The surface covered by this 71-residue minibinder ran from an exposed tryptophan, across a β-sheet bordered by basic residues, to a largely nonpolar patch between helices. It belonged to the putative 5-nitroimidazole antibiotic resistance protein of Desulfovibrio vulgaris.

Target sequence: MRRQERMMAEESMVWQVVEEARWMVLSLVEAANPYAVPVLFATGEGCLYVHGAREGRKAALLSRGVACCCVFVAEAEVRPAPEGAPCCAFSLRYRSAVATGRAEAVDDADEAARIAGLFCERYGAGDRSLGDAAVDATMFWRIAVDSLVGKKANC

Starting binder: GDILFVELEVTEDIGGVRNTFPVPVPRDEVEDFMEDIGNNALLLASAQNPEARKEDIEVTLEDGVIRARLR

In silico complex, binder last:
Amino acid sequence: MRRQERMMAEESMVWQVVEEARWMVLSLVEAANPYAVPVLFATGEGCLYVHGAREGRKAALLSRGVACCCVFVAEAEVRPAPEGAPCCAFSLRYRSAVATGRAEAVDDADEAARIAGLFCERYGAGDRSLGDAAVDATMFWRIAVDSLVGKKANC
Amino acid sequence: GDILFVELEVTEDIGGVRNTFPVPVPRDEVEDFMEDIGNNALLLASAQNPEARKEDIEVTLEDGVIRARLR
């Protein structure tokens, strides 16, 4: 029997897990095999954004539009069993989210600059105008989220 | 392969928030991850100084900590 109490009921709660995470696992299919790596990400308008080099394994897969699975964990800690309790009383406190979608390259310069600003907001000290050279130094991809589910325990 | 657990430090001198957070990185992906960190650092630095260049950013991995900073 699945433990239904661990499913998050509201999409806004799931997006909060995404917003709190500092990185995500990006899972891609490469010739019928999984390929999974940690990446920095940004969010906006129901999308996830990734940046990276224009060439390489990640870039090739993202530009081909393979299926993406994105995994987020906001909290994860072992909750010790009460003193005197059996070992099976140990539990895990966590909040997690899983998003699926497909990536497409961001080719429009104004869109790339906007997305770069989302990364600055997420990882930096605020929203500011960026230099064109910095934006041009990296590739951006957009992942439109097709499915987003969240789980939690002991939170 | 093996997973390397690194701490990622985003420093204030590139416009980041001073803190660290753990990232599990496959060993064969560390170099690419560090390049992504450098490009992210350039975005942060350019928000303070639009003339920032990729050559201004140094990314190091020492004692399990990836740091990006101005040269």

The binder met this surface mainly through its second strand and first helix. All structures and binding outcomes here were computed, not measured. Each binder mutant was built on, and compared with, the best design up to that point, called the parent.

## Val17Ala and Pro22Lys

On the second strand, Val17 grazed the target's Tyr123 and Gly124, while the Pro22 backbone hydrogen-bonded to target Trp23. The predicted effect of the pair on binding was neutral, and the parent stayed. Ala17 remained peripheral and Lys22 kept the hydrogen bond, so probably neither original side chain contributed much.

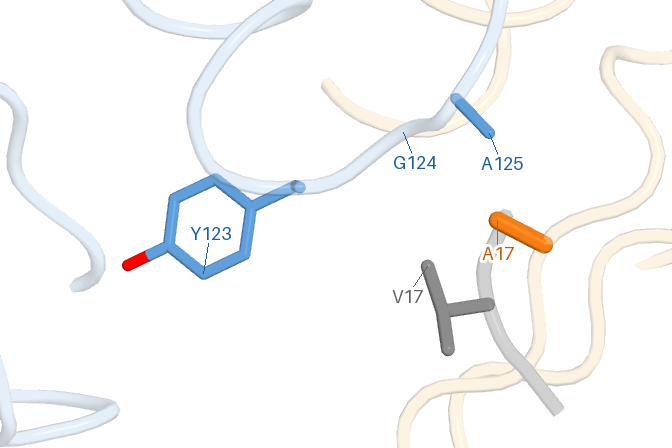
Val17Ala beside target Tyr123, Gly124 and Ala125, with the old side chain gray, the new one orange and target residues blue. The close-ups each come from a single predicted structure, whose polar contacts are dashed; a bond that most other predictions lack is treated as absent in the text.

## Phe33Leu

Phe33, in the first helix, rested against target Pro38. Per the model, Phe33Leu probably impaired recognition of the target. Leucine hardly reached the proline, and the binder's Pro22, Pro26 and Ile37 also lost contacts. Aromatic rings stack well on proline, and this one may have steadied the surrounding interface.

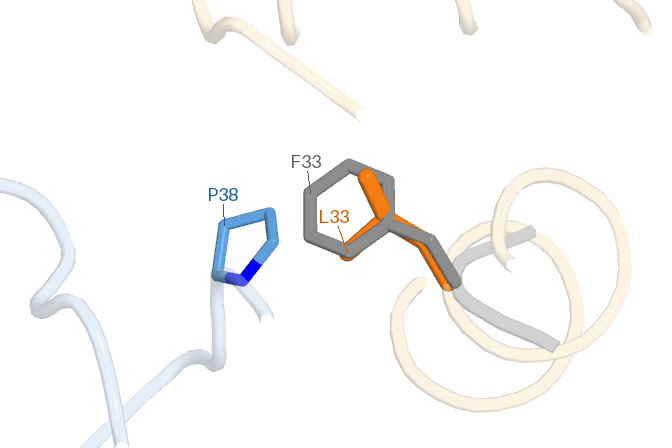
Phe33Leu next to target Pro38.

## Asp36Leu

One turn along, Asp36 formed a salt bridge with target Lys58. With Asp36Leu introduced, the binder's predicted affinity fell. Leucine found the target's Val39, Leu40 and His51, but that packing apparently did not repay the loss of the charge pair.

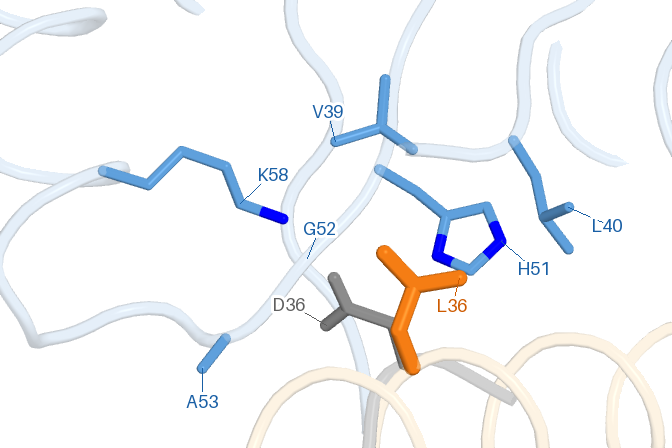
Asp36Leu among target Val39, Leu40, His51 and Lys58.

## Glu29Trp

Glu29, early in the helix, lay against the target's Tyr35 and Val37, hydrogen-bonding to that tyrosine and pairing with target Arg57. The computed effect of Glu29Trp on binding was strongly detrimental. Tryptophan touched target Tyr35, Val37, Pro38 and Lys58 and bonded to the Pro38 backbone, while binder Asn39 lost target Thr138. The vanished salt bridge and tyrosine hydrogen bond likely mattered more than the added surface.

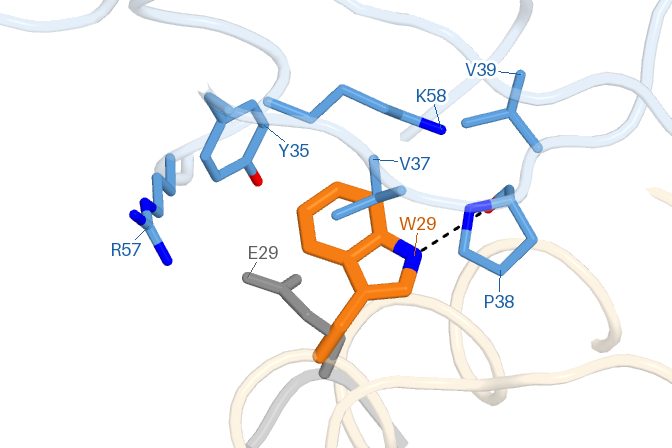
Glu29Trp with target Tyr35, Val37, Pro38, Arg57 and Lys58.

## Phe21Leu

Phe21, on the second strand, leaned on the target's Arg22 and Trp23. According to the model, Phe21Leu probably left recognition intact, and it was not adopted. Leu21 met target Val73 and made a backbone hydrogen bond to Trp23, perhaps offsetting contacts lost by the binder's Pro22 and Pro26.

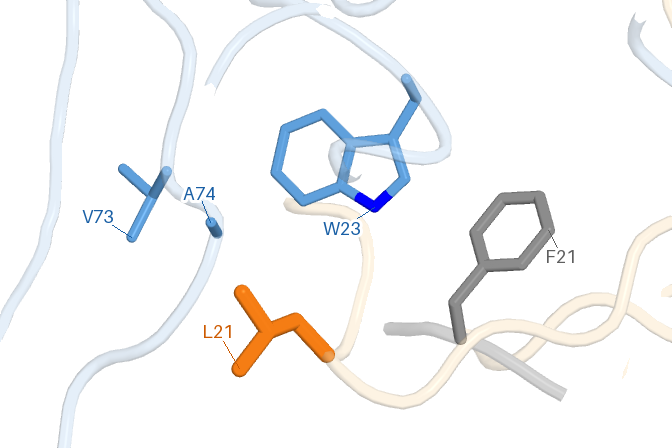
Phe21Leu near target Trp23, Val73 and Ala74, with the old binder laid onto the new pose.

## Val17Ala and Leu70Pro

Val17 only brushed target Tyr123 and Gly124, and Leu70, on the fourth strand, had no consistent target contact. With both mutations introduced, modelled affinity held steady, so the parent was retained. Neither new residue engaged the target, which may explain the indifference. Proline usually disrupts strands, however, and this result says little about folding stability.

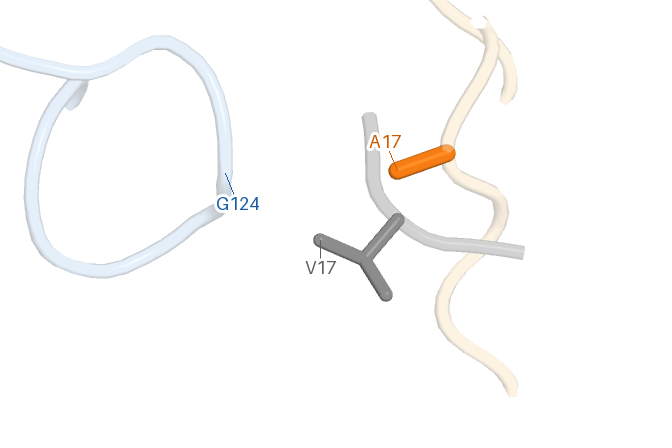
Val17Ala near target Gly124.

## Pro24Tyr and Leu44Gly

The strand's Pro24 sat on target Trp23, and the helix's Leu44 on target Cys120 and Tyr123. Their replacement had a detrimental effect on predicted binding. Both new residues made only glancing contact, although binder Leu43 gained target Phe119. Glycine removes a nonpolar side chain and tends to loosen helices, but either mutation could have been responsible.

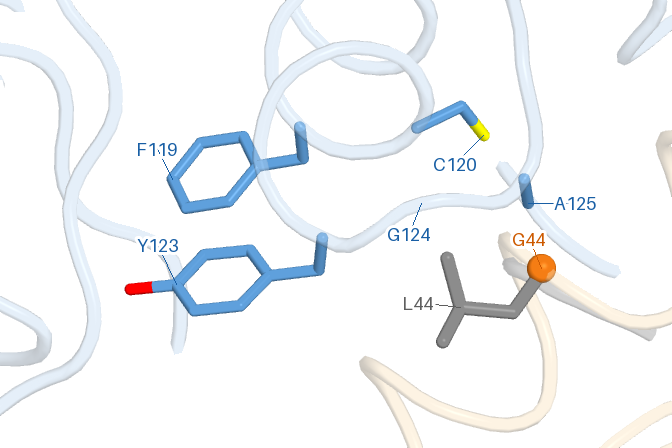
Leu44Gly facing target Phe119, Cys120, Tyr123 and Ala125.

## Glu35Asp and Leu44Phe

In the helix, Glu35 skimmed target Ala53, while Leu44 fitted against target Cys120 and Tyr123. Per the model, this pair probably impaired recognition severely. Asp35 stayed marginal, Phe44 added target Gly124 to the leucine's contacts, and binder Pro26 lost target Pro38. The ring may have been too bulky, and aspartate suits helices less than glutamate, but the two effects were not separated.

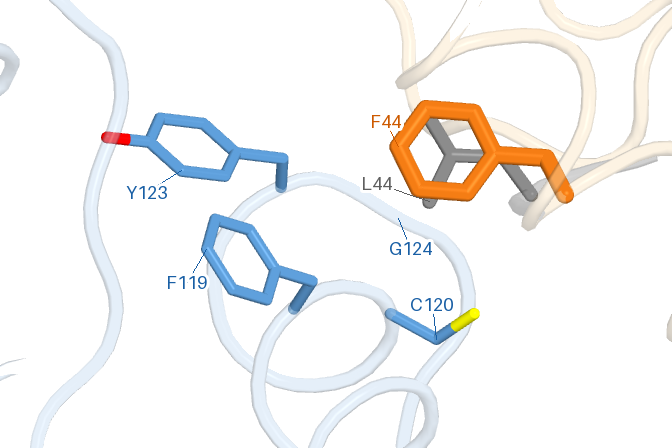
Leu44Phe against target Phe119, Cys120, Tyr123 and Gly124.

## Leu42Ile

Leu42, also helical, contacted target Ala134. With Leu42Ile in place, expected affinity dropped. Isoleucine merely grazed target Thr138, which binder Asn39 no longer packed against, and binder Leu43 exchanged target Ala116 and Ala134 for Phe119. Branching close to the backbone may have changed how the helix sat.

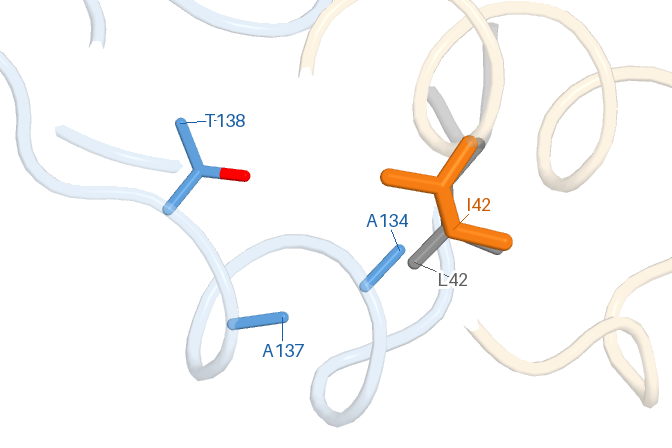
Leu42Ile beside target Ala134, Ala137 and Thr138.

## Pro26Ile and Ser46Leu

Pro26, on the second strand, lay against target Pro38, and the helix's Ser46 lightly touched target Ser129, Leu130, Gly131 and Ala134. The modelled effect on binding was unfavorable. Leu46 reached target Leu130 and Ala133, and nearby helix contacts shifted, but the binder's Ile26 and Val25 both lost Pro38. Losses along the strand plausibly outweighed any gain, though neither mutation was tested alone.

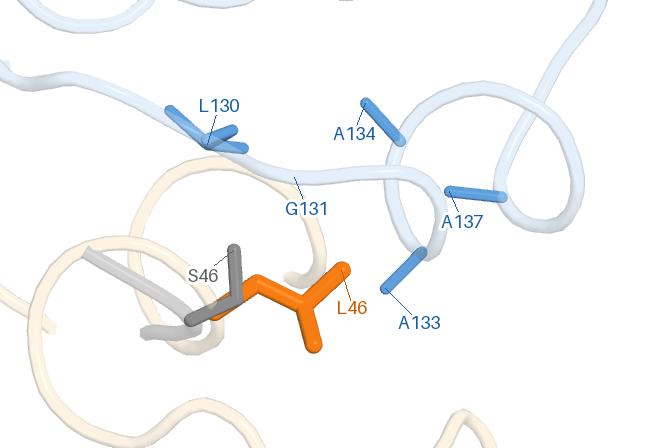
Ser46Leu with target Leu130, Gly131, Ala133 and Ala134.

## Ala47Glu

Ala47, late in the helix, sat against target Arg128. The model indicated that Ala47Glu probably weakened recognition greatly. Glutamate contacted target Cys120, Arg128 and Leu130, and hydrogen-bonded to the arginine's backbone without forming a salt bridge. A charge squeezed into this partly nonpolar spot likely shed water with little compensation.

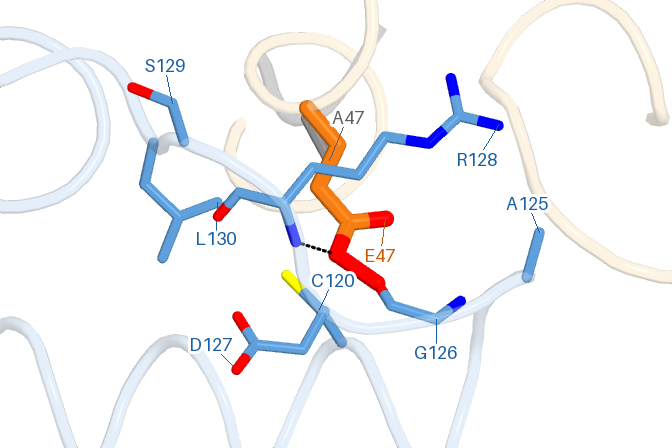
Ala47Glu beside target Cys120 and the loop from Ala125 to Leu130.

## Leu43Arg

Leu43 projected from the helix onto the target's Ala116, Ala134 and Phe140. With Leu43Arg introduced, predicted affinity fell sharply. The mutant could not be placed reliably on the target, so its contacts were unknown. Presumably this hydrophobic pocket could not accommodate a long, charged side chain.

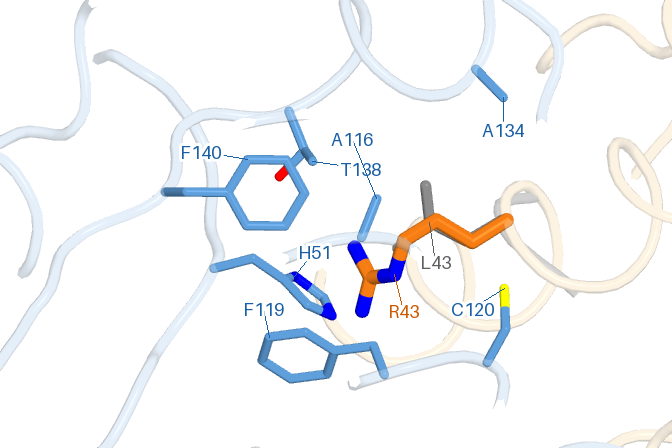
Leu43Arg laid onto the parent's pose, among target Ala116, Phe119, Ala134 and Phe140.

## Pro24Val and Glu35Met

Pro24 rested on target Trp23, and Glu35 scarcely reached target Ala53. The effect of these mutations on computed binding was neutral, and neither was kept. Both new residues touched the target only lightly. The binder's Val17, Asn19 and Phe21 gained contacts while its Asn39 lost one, so the changes may have cancelled out.

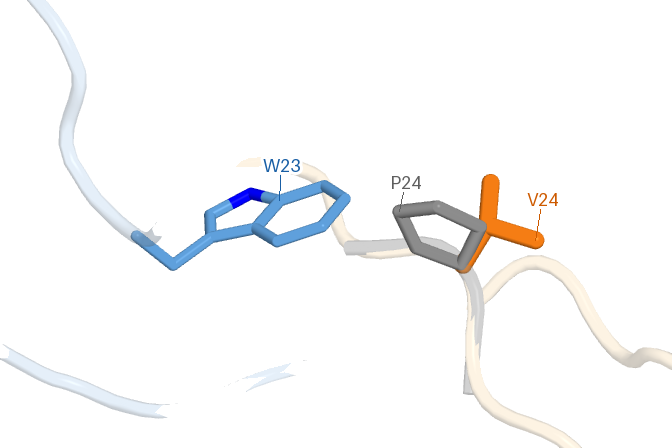
Pro24Val next to target Trp23.

## Asp36Gly

Here the mutation fell again on Asp36, the salt-bridge partner of target Lys58. Per the model, Asp36Gly probably damaged recognition badly. Glycine only brushed target His51, and the binder's Pro22, Asn39 and Asn40 lost contacts, although Asn40 picked up target Tyr123. Both replacements at this position removed the charge pair, and glycine's flexibility likely added a further cost.

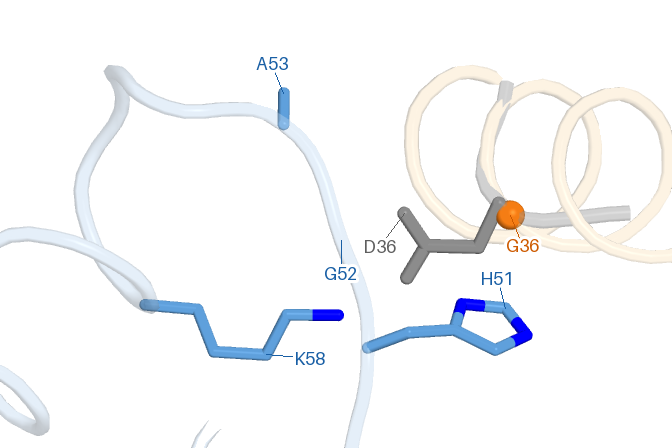
Asp36Gly with target His51, Gly52, Ala53 and Lys58.

## Ile3Asp

Ile3 lay in a loop near the binder's N-terminus, with no lasting target contact. With Ile3Asp introduced, predicted affinity rose, and this mutant became the parent. Asp3 did not engage the target either, yet the binder's Asn19, Phe21 and Leu43 gained packing against target Tyr123, Leu40 and Phe119, respectively. The benefit seemed indirect, and local contacts did not explain it.

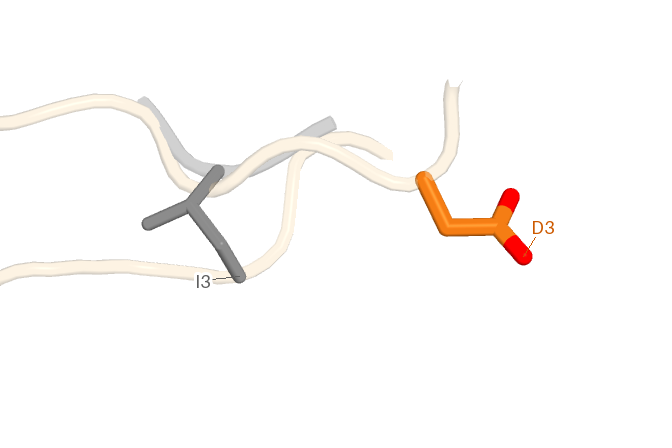
Ile3Asp, with the old binder laid onto the new pose and no target residue close enough to draw.

## Leu42Val and Ala47Ser

In the new parent's helix, Leu42 met target Ala134, while Ala47 skimmed target Cys120, Ala125, Ser129 and Leu130. The predicted effect of the pair on binding was detrimental. Val42 kept Ala134 and Ser47 settled against target Arg128, but binder Leu44 lost Ala125. Both replacements favor helices less than the originals, and valine branches like isoleucine, so either might have contributed.

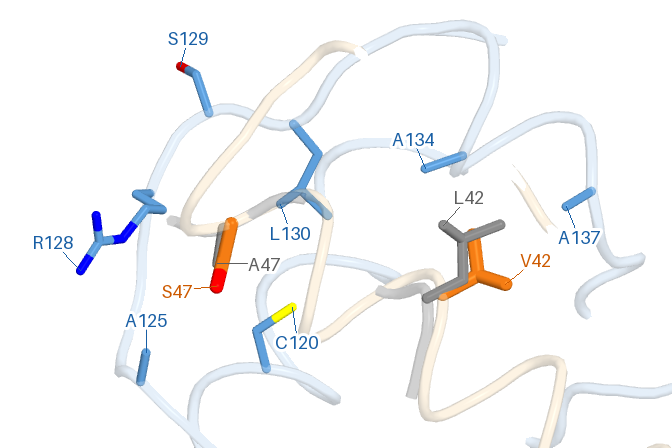
Leu42Val and Ala47Ser with target Cys120, Ala125, Arg128 and Ala134.

## Leu4Asp and Pro22Lys

Leu4, in the N-terminal loop, made no stable target contact, and Pro22 held target Trp23 through a backbone hydrogen bond. Per the model, the pair probably enhanced recognition, and both mutations were kept. Asp4 stayed off the interface and Lys22 preserved the bond, so contacts did not account for the gain. Pro22Lys had been neutral alongside Val17Ala, which hinted at a role for Leu4Asp without isolating it.

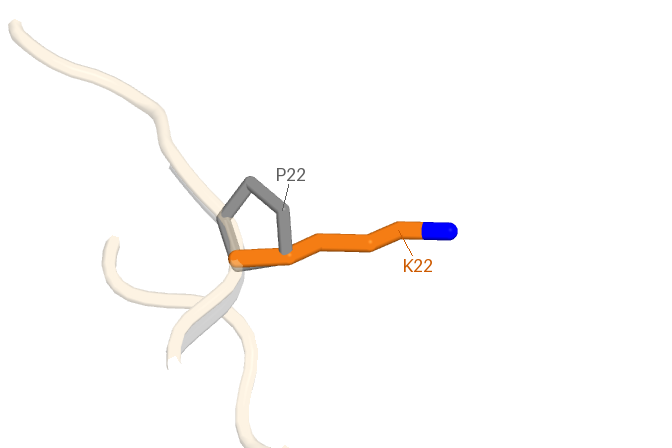
Pro22Lys, with no target residue near enough to be drawn.

## What the predictions favored

The best design carried Ile3Asp, Leu4Asp and Pro22Lys. Its interface was confidently modelled, and its predicted binding was far better than that of the starting binder.

Final binder: GDDDFVELEVTEDIGGVRNTFKVPVPRDEVEDFMEDIGNNALLLASAQNPEARKEDIEVTLEDGVIRARLR

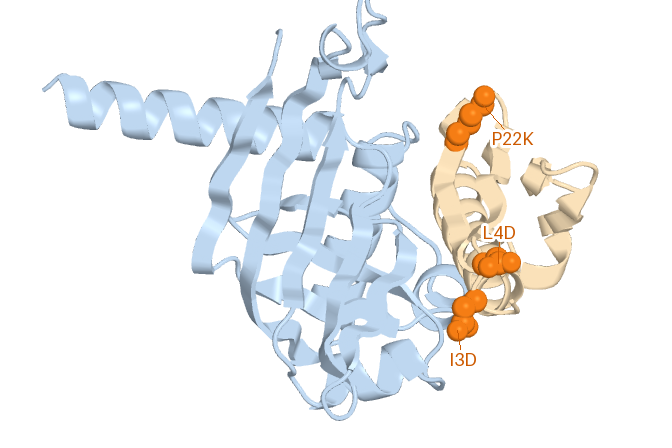
The final complex, with the target pale blue, the binder pale orange and side chains that differ from the start as orange spheres.

The predictions favored a helix offering two kinds of chemistry. Its early turns needed acids at binder positions 29 and 36 to pair with target Arg57 and Lys58, with an aromatic residue at 33 over target Pro38. Its later turns did best with leucines at 42, 43 and 44, facing the target's Ala116, Phe119, Cys120, Tyr123, Ala134 and Phe140, and a small alanine at 47. The evidence for position 44 came only from double mutants.

The second strand covered target Trp23 and Pro38 and was more forgiving, tolerating substitutions at binder positions 17, 21, 22 and 24. Both improving steps included replacing a hydrophobic N-terminal residue with aspartate, for reasons the contacts left open.

The predictions argued against trading either salt bridge for nonpolar bulk, putting charge at 43 or 47, β-branching at 42, and glycine in the contact helix. On this target, they favored matching the local chemistry over simply touching more residues.